User: The target is the ribonuclease P protein component from a Flavobacteriaceae bacterium: MSVILSSNNKLKSAKTIDLLFSKGKYLKVPGFSLVYLKQQKKNPCGLCVGFSVGKKNQALAVNRNKTKRLMRESFRLCSGAVLNSKKTYYNLMFLCLESNPPSFSVVSDKIKSLLLSFAEAIKND
The starting binder is a nanobody: QVQLVESGGGLVQAGGSLRLSCTASGRTSGIFLMAWFRQAPGKEREFLATVNLEDDSTYYMDSVKGRFTISRDKGKNTVYLQMDSLKPEDTAVYYCTASDPDNEDYSYWGQGTQVTVSS

In silico complex, binder last:
Amino acid sequence: MSVILSSNNKLKSAKTIDLLFSKGKYLKVPGFSLVYLKQQKKNPCGLCVGFSVGKKNQALAVNRNKTKRLMRESFRLCSGAVLNSKKTYYNLMFLCLESNPPSFSVVSDKIKSLLLSFAEAIKND
Amino acid sequence: QVQLVESGGGLVQAGGSLRLSCTASGRTSGIFLMAWFRQAPGKEREFLATVNLEDDSTYYMDSVKGRFTISRDKGKNTVYLQMDSLKPEDTAVYYCTASDPDNEDYSYWGQGTQVTVSS
């Protein structure tokens, strides 16, 4: 059993994040988005994933950190079943646009929905 | 340093019920999320259900929603999985997990408990 969200799978580079937001493709559900971009240089671990909540959306850092933690754990729980073992070479950023931290069940549902859409979008790569 | 011990597995006929327990011990302060997975022979581990220990909110995968119920006992560091309307395809080793409060990249896992559903 692998934990997909390891330190090797985290988005870390500011340049990589800037490229992701400037050139990435967006998938959207109410209150949440996923931006993704195929890696130019393949990371040996495959996916690189990040989680973001804007200060304009949630002003308090404690709330942003709580929301990011919920998104991260939802991804960890759901991603294996949805991505079905195929190694993919993408940079991903999950965005929460809600003004208050959503409940864990809402976050999990939205992350699962975005993951399903992502898997379908890259199905023939 | 957290240890998770699952119990309550066994043999049951289709349509029956079982209740699994998972007890956490050791440095349990700060654990915020506990979950159940299962692994059938030759298949990948499958996430089933989770409970957020900070607010008791739950989330279920569609394969078990309506049949399985996750709950917890605040006083005993114990999480339960009530499994009703069991089917032969529910046969698997069931694992409990807990998120590490000090290392966001790590989850603790129990050794698992076998559930076998006969037709």
């Amino acid at each position: 059993m692998s934990v997909i969200l390891s330190s090797n799978n985290k988005l870390k580079s500011a340049k990589t994040i800037d490229l992701l937001f400037s050139k990435g493709k967006y998938l959207k559900v109410p209150g949440f988005s996923l931006v993704y971009l195929k890696q130019q240089k393949k990371n040996p671990c495959g996916l690189c994933v990040g989680f973001s909540v804007g200060k304009k959306n949630q002003a308090l850092a404690v709330n942003r950190n709580k929301t990011k933690r919920l998104m991260r754990e939802s991804f960890r729980l759901c991603s294996g079943a949805v991505l079905n073992s195929k190694k993919t070479y993408y940079n991903l950023m999950f965005l929460c646009l809600e003004s208050n931290p959503p409940s864990f069940s809402v976050v999990s549902d939205k992350i699962k929905s975005l993951l399903l859409s992502f898997a379908e979008a890259i199905k023939n790569d | 340093q957290v240890q998770l011990v699952e119990s309550g597995g066994g043999l049951v006929q289709a349509g029956g019920s079982l209740r699994l327990s998972c007890t956490a011990s050791g440095r349990t302060s700060g654990i915020f999320l506990m979950a159940w997975f299962r692994q059938a022979p030759g298949k990948e581990r499958e996430f089933l259900a989770t409970v957020n220990l900070e607010d008791d909110s739950t989330y279920y995968m569609d394969s078990v929603k309506g049949r399985f119920t996750i709950s917890r006992d605040k006083g005993k560091n114990t999480v339960y999985l009530q499994m009703d309307s069991l089917k032969p395809e529910d046969t698997a080793v069931y694992y409990c997990t807990a998120s590490d409060p000090d290392n966001e990249d790590y989850s603790y896992w129990g050794q698992g408990t076998q559930v076998t559903v006969s037709s």
Where do they meet?

Reply: The site covers the target's helical stretches around Arg69 to Leu77 and Phe104 to Lys112, plus its N-terminal segment. Nanobody residues are numbered sequentially, not by an antibody scheme. Every structure and binding change here is computed, not measured.

User: Which way does Tyr59→Thr in CDR2 shift predicted affinity?

Reply: Sharply downward. Tyr59 lies against the target's Ser105, Ser108 and Asp109, hydrogen-bonding to Asp109. Threonine is probably too short to cover that surface, and the mutant has no reliable pose.

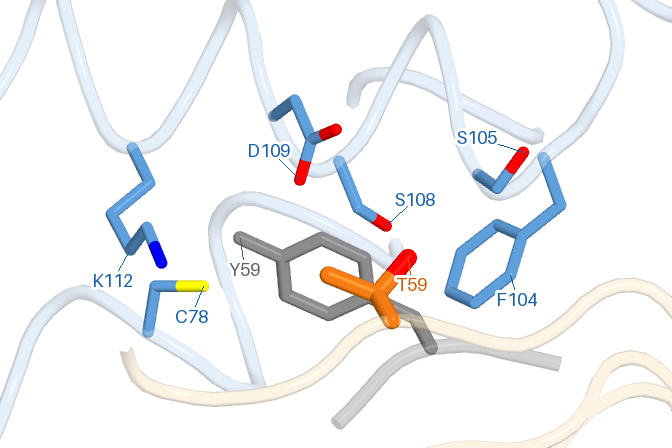
Tyr59→Thr near target Ser105, Ser108 and Asp109, with the old side chain gray, the new one orange and target residues blue. These views use one predicted model apiece and draw its polar contacts as dashes; only those that persist from model to model count as bonds in the text.

User: Do Leu33→Ile in CDR1 and Tyr106→Gly in CDR3 together weaken or strengthen the grip?

Reply: They are predicted to strengthen it, making this the running best. Ile33 keeps leucine's contact with target Phe104 and adds Glu73, while position 106 only grazes the target either way. Binder Pro101 gains target Arg69, though binder Asp105 loses its salt bridge to Lys10. Neither edit can be credited alone yet.

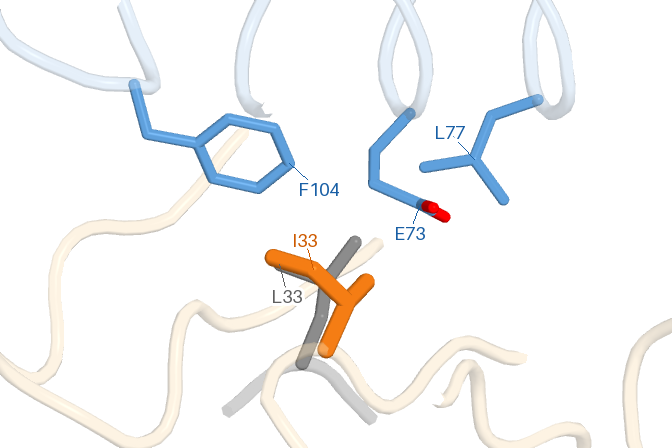
Leu33→Ile beside target Glu73, Leu77 and Phe104.

User: Does Asp105→Ile in CDR3 hold the target more firmly than the running best?

Reply: No, far less firmly in the model. Aspartate only brushes the target's Leu5, Ser6 and Ser7, and isoleucine makes no lasting contact. That hardly explains the drop, though an acid may suit this basic target better.

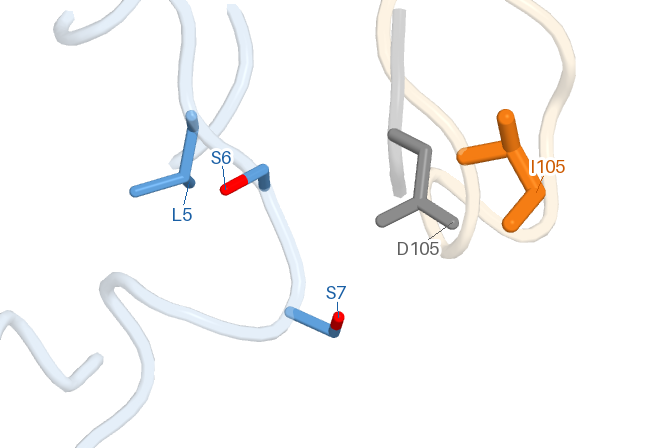
Asp105→Ile near target Leu5, Ser6 and Ser7.

User: Weaker or stronger with Glu104→Gln in CDR3?

Reply: Neither, by prediction, so Glu104 stays. Neutral glutamine gives up the salt bridge to target Lys10 with nothing in its place, suggesting that the bridge adds little.

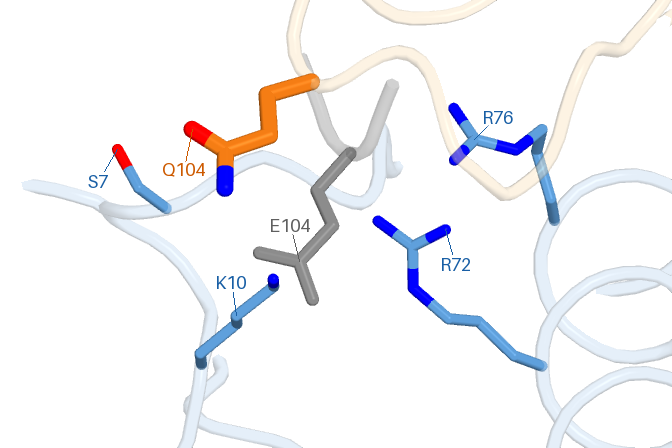
Glu104→Gln near target Lys10, Arg72 and Arg76.

User: Predict how Asn52→Trp in CDR2 shifts affinity.

Reply: It likely drops steeply. Asn52 rests against target Phe104, where a bulky indole probably cannot fit. The model finds no convincing binding position.

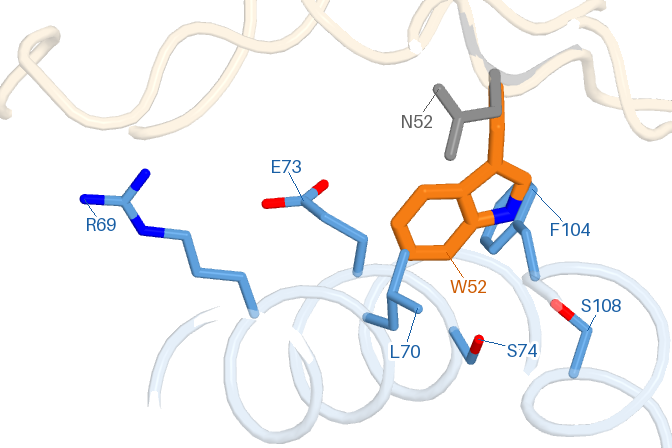
Asn52→Trp, overlaid on the earlier design's pose, near target Leu70, Glu73 and Phe104.

User: Does Glu104→Asp loosen or tighten the grip?

Reply: The predicted grip is essentially unchanged, and Glu104 stays. The shorter acid loses the bridge to target Lys10 and just skims Leu5 and Ser6. Again, the bridge looks dispensable.

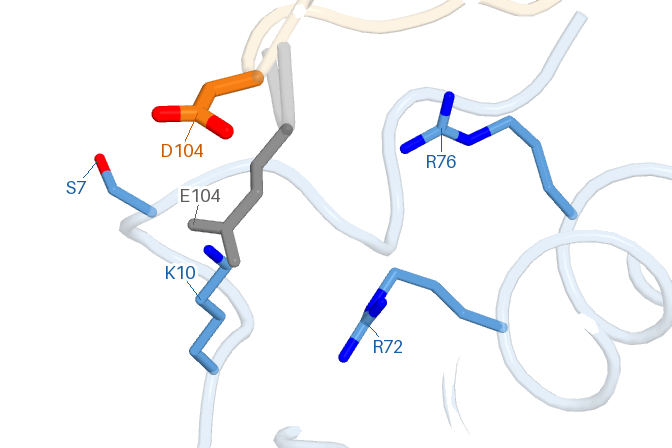
Glu104→Asp near target Ser7, Lys10 and Arg76.

User: Is the target bound more firmly with Pro101→Glu in CDR3?

Reply: Yes, the prediction is firmer, and this becomes the running best. Glutamate keeps proline's contact with target Arg69 and adds a salt bridge to it, a plausible source of the gain.

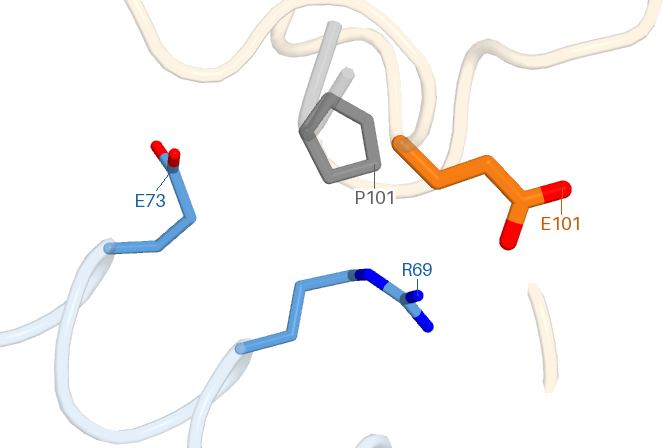
Pro101→Glu beside target Arg69 and Glu73.

User: Weaker or stronger with the reversal Ile33→Leu?

Reply: Much weaker, the model says. Leucine keeps target Phe104 but loses Glu73, and binder Tyr59 slips off Ser105, although binder Asp105 regains Lys10. This isolates Ile33 as valuable, perhaps because its branching near the backbone fits better.

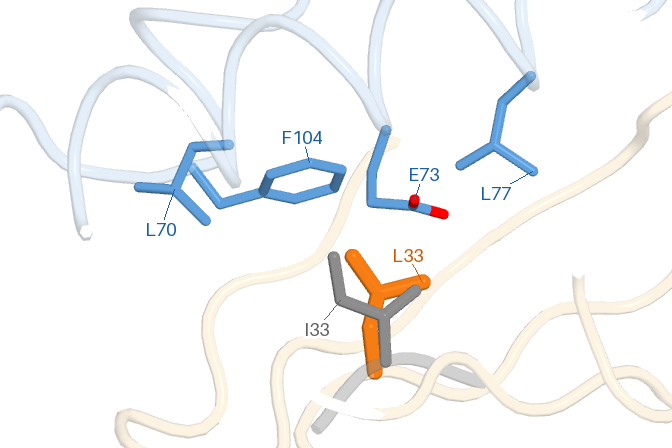
Ile33→Leu beside target Glu73 and Phe104.

User: Where does affinity go with Glu101→Pro and Gly106→Tyr?

Reply: Likely downward. Proline loses the salt bridge and packing at target Arg69, and tyrosine merely grazes target Ser2. Binder Ser99 also stops packing against Glu73, while binder Asp105 recovers Lys10. The lost Arg69 bridge may matter, but the two effects are not separated.

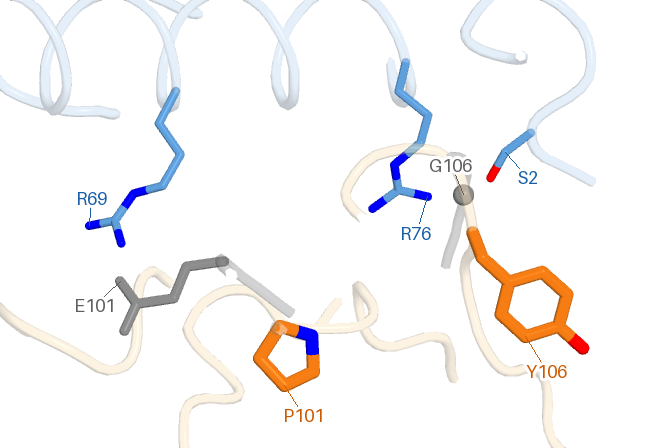
Glu101→Pro and Gly106→Tyr with target Ser2, Arg69 and Arg76.

User: What do Ile33→Leu and, in CDR2, Glu54→Asp do to the grip?

Reply: They are expected to weaken it greatly. Glu54 hardly reaches target Lys66, whereas Asp54 forms a salt bridge with Arg69, but binder Tyr59 loses target Lys112. Leu33 touches both Glu73 and Phe104 this time, so contacts alone don't explain why both leucine reversals fare poorly.

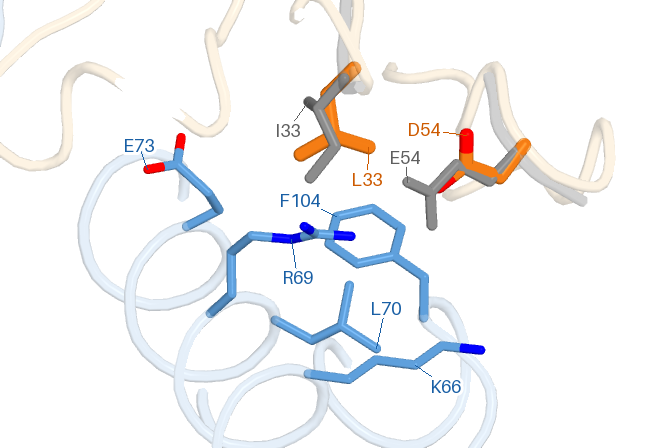
Ile33→Leu and Glu54→Asp near target Lys66, Arg69, Glu73 and Phe104.

User: Does Ser107→Leu in CDR3 bind more firmly than the running best?

Reply: Yes, by prediction, and it is carried forward. Serine scarcely meets target Arg76, but leucine packs against it, probably using the arginine's hydrocarbon stem. Binder Ala35 also settles onto target Leu77.

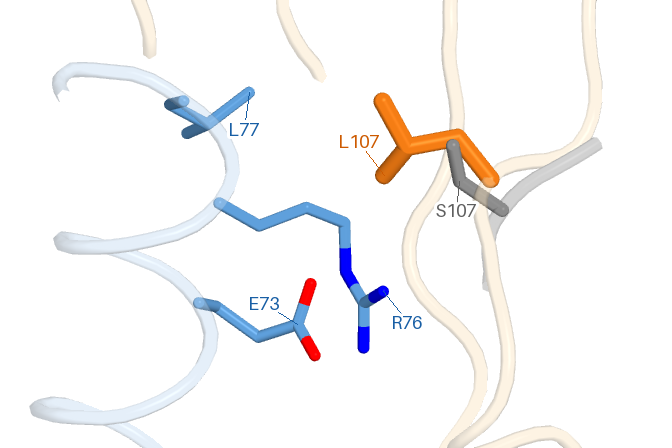
Ser107→Leu beside target Glu73, Arg76 and Leu77.

User: Weaker or stronger with Ala35→Pro in CDR1 and Gly106→Ala?

Reply: Far weaker in the prediction. Pro35 still touches target Leu77, and position 106 stays marginal. However, the binder's Phe47, Thr50 and Thr58 lose contacts with the target's Cys78, Leu77 and Ser105, respectively. Proline may distort its strand, though Ala106 could contribute.

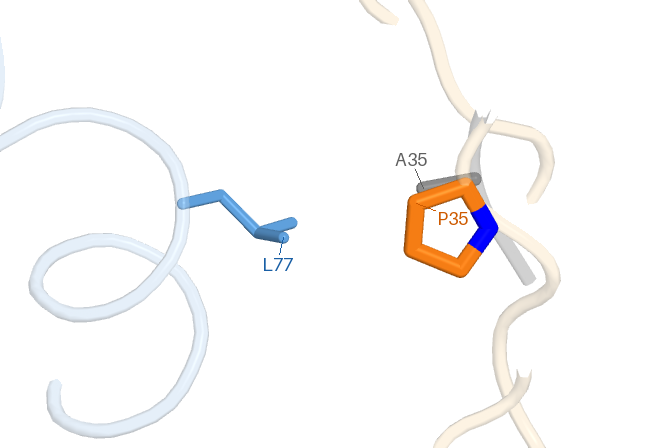
Ala35→Pro beside target Leu77.

User: Which direction does affinity take with Ser99→Tyr in CDR3?

Reply: Likely far downward. Serine nestles against target Glu73 and hydrogen-bonds to it. Tyrosine also has a hydroxyl, but its ring is presumably too large here, and no dependable pose emerges.

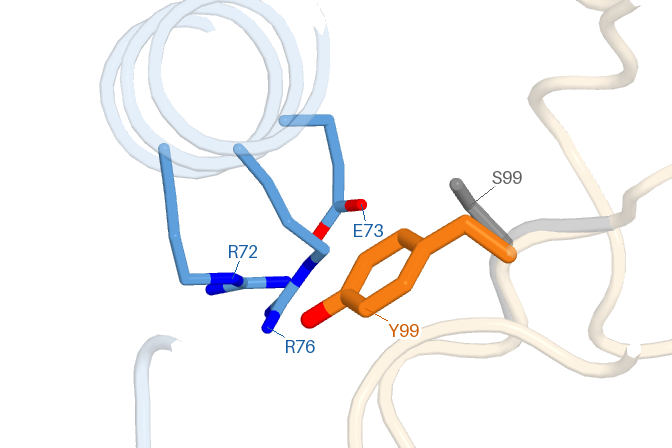
Ser99→Tyr, overlaid on the earlier design's pose, near target Arg72, Glu73 and Arg76.

User: Does Ser57→Lys in CDR2 weaken or strengthen the grip?

Reply: It weakens the modelled grip considerably. Serine hydrogen-bonds to the backbone of target Phe104, while lysine only brushes that residue and Ser103. Binder Thr58 also loses its backbone hydrogen bond to Ser105. A long, charged side chain seems unsuited to this close polar pairing.

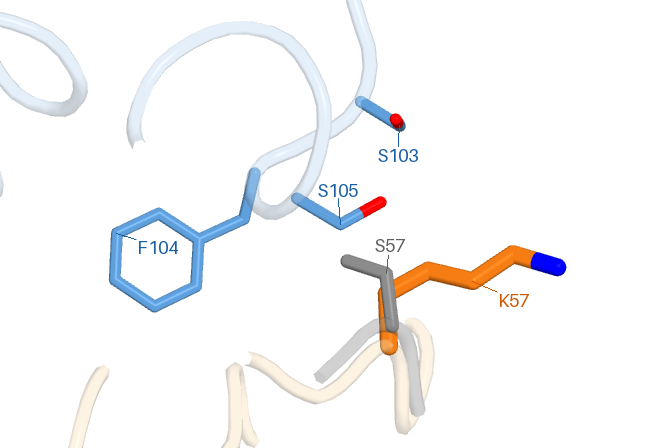
Ser57→Lys near target Ser103, Phe104 and Ser105.

User: Is the target held more firmly with Asn52→Ser?

Reply: Yes, the model favors it, making it the running best. Serine still touches target Phe104, and its smaller size may let CDR2 sit closer. Binder Asp55 gains a hydrogen bond to the backbone of Phe104, and binder Ser57 gains one to the backbone of Ser105.

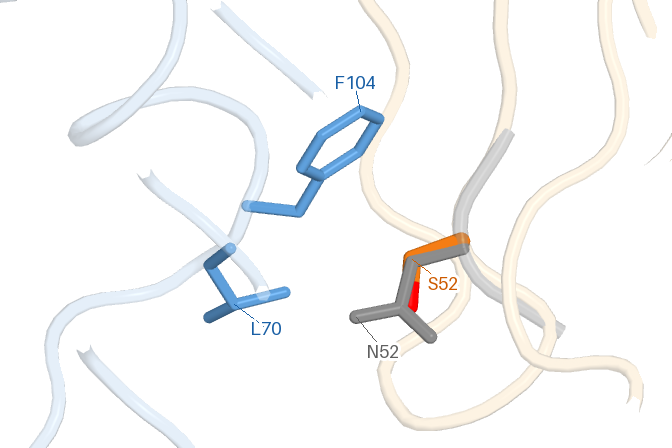
Asn52→Ser beside target Leu70 and Phe104.

User: Weaker or stronger with Ser52→Pro and Asp55→Ser, both in CDR2?

Reply: Much weaker, as computed. Pro52 keeps target Phe104, but Ser55 loses aspartate's contact with Ser103 and its hydrogen bond to the Phe104 backbone. Binder Ser57 stops packing on Ser105, which Tyr59 picks up, and contacts with target Leu77 and Met1 thin out. Either edit could be responsible.

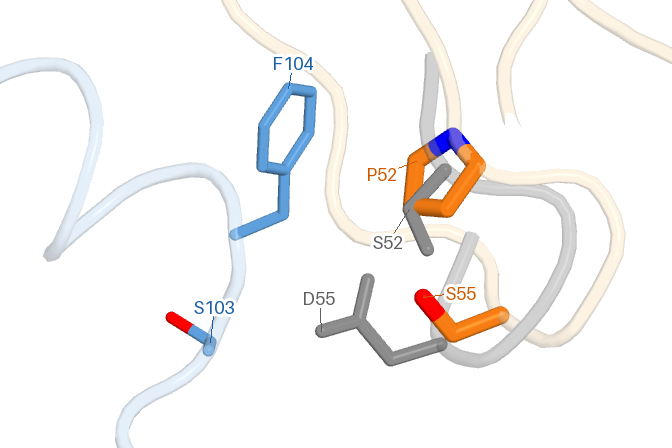
Ser52→Pro and Asp55→Ser beside target Ser103 and Phe104.

User: Which design is best overall?

Reply: The one carrying Leu33→Ile, Asn52→Ser, Pro101→Glu, Tyr106→Gly and Ser107→Leu: QVQLVESGGGLVQAGGSLRLSCTASGRTSGIFIMAWFRQAPGKEREFLATVSLEDDSTYYMDSVKGRFTISRDKGKNTVYLQMDSLKPEDTAVYYCTASDEDNEDGLYWGQGTQVTVSS
It has a confidently modelled interface and is predicted to bind far better than the start.

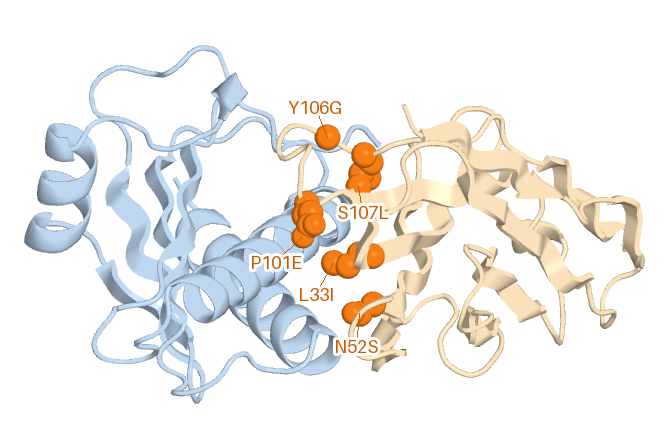
The final complex, with the target pale blue, the binder pale orange and side chains differing from the start as orange spheres.

User: What does this target want from a binder?

Reply: The predictions favor close packing around the target's Leu77 and Phe104, supplied by the binder's Ile33, Ala35, Phe37, Phe47, Thr50 and a small Ser52. They favor short polar side chains at binder positions 55, 57 and 99, hydrogen-bonding to the target's Phe104 and Ser105 backbone and to Glu73. Binder Tyr59 covers the helix from Ser108 to Lys112, and hydrophobic Leu107 suits target Arg76.

Acids are preferred at binder positions 101 and 105, although Glu101's bridge to Arg69 is absent from the final model. Binder position 104 tolerates glutamine or aspartate.

The predictions disfavor large rings at binder positions 52 and 99, leucine at 33, lysine at 57, threonine at 59 and isoleucine at 105. Proline at 35 or 52 is also suspect, though each appears only alongside another edit.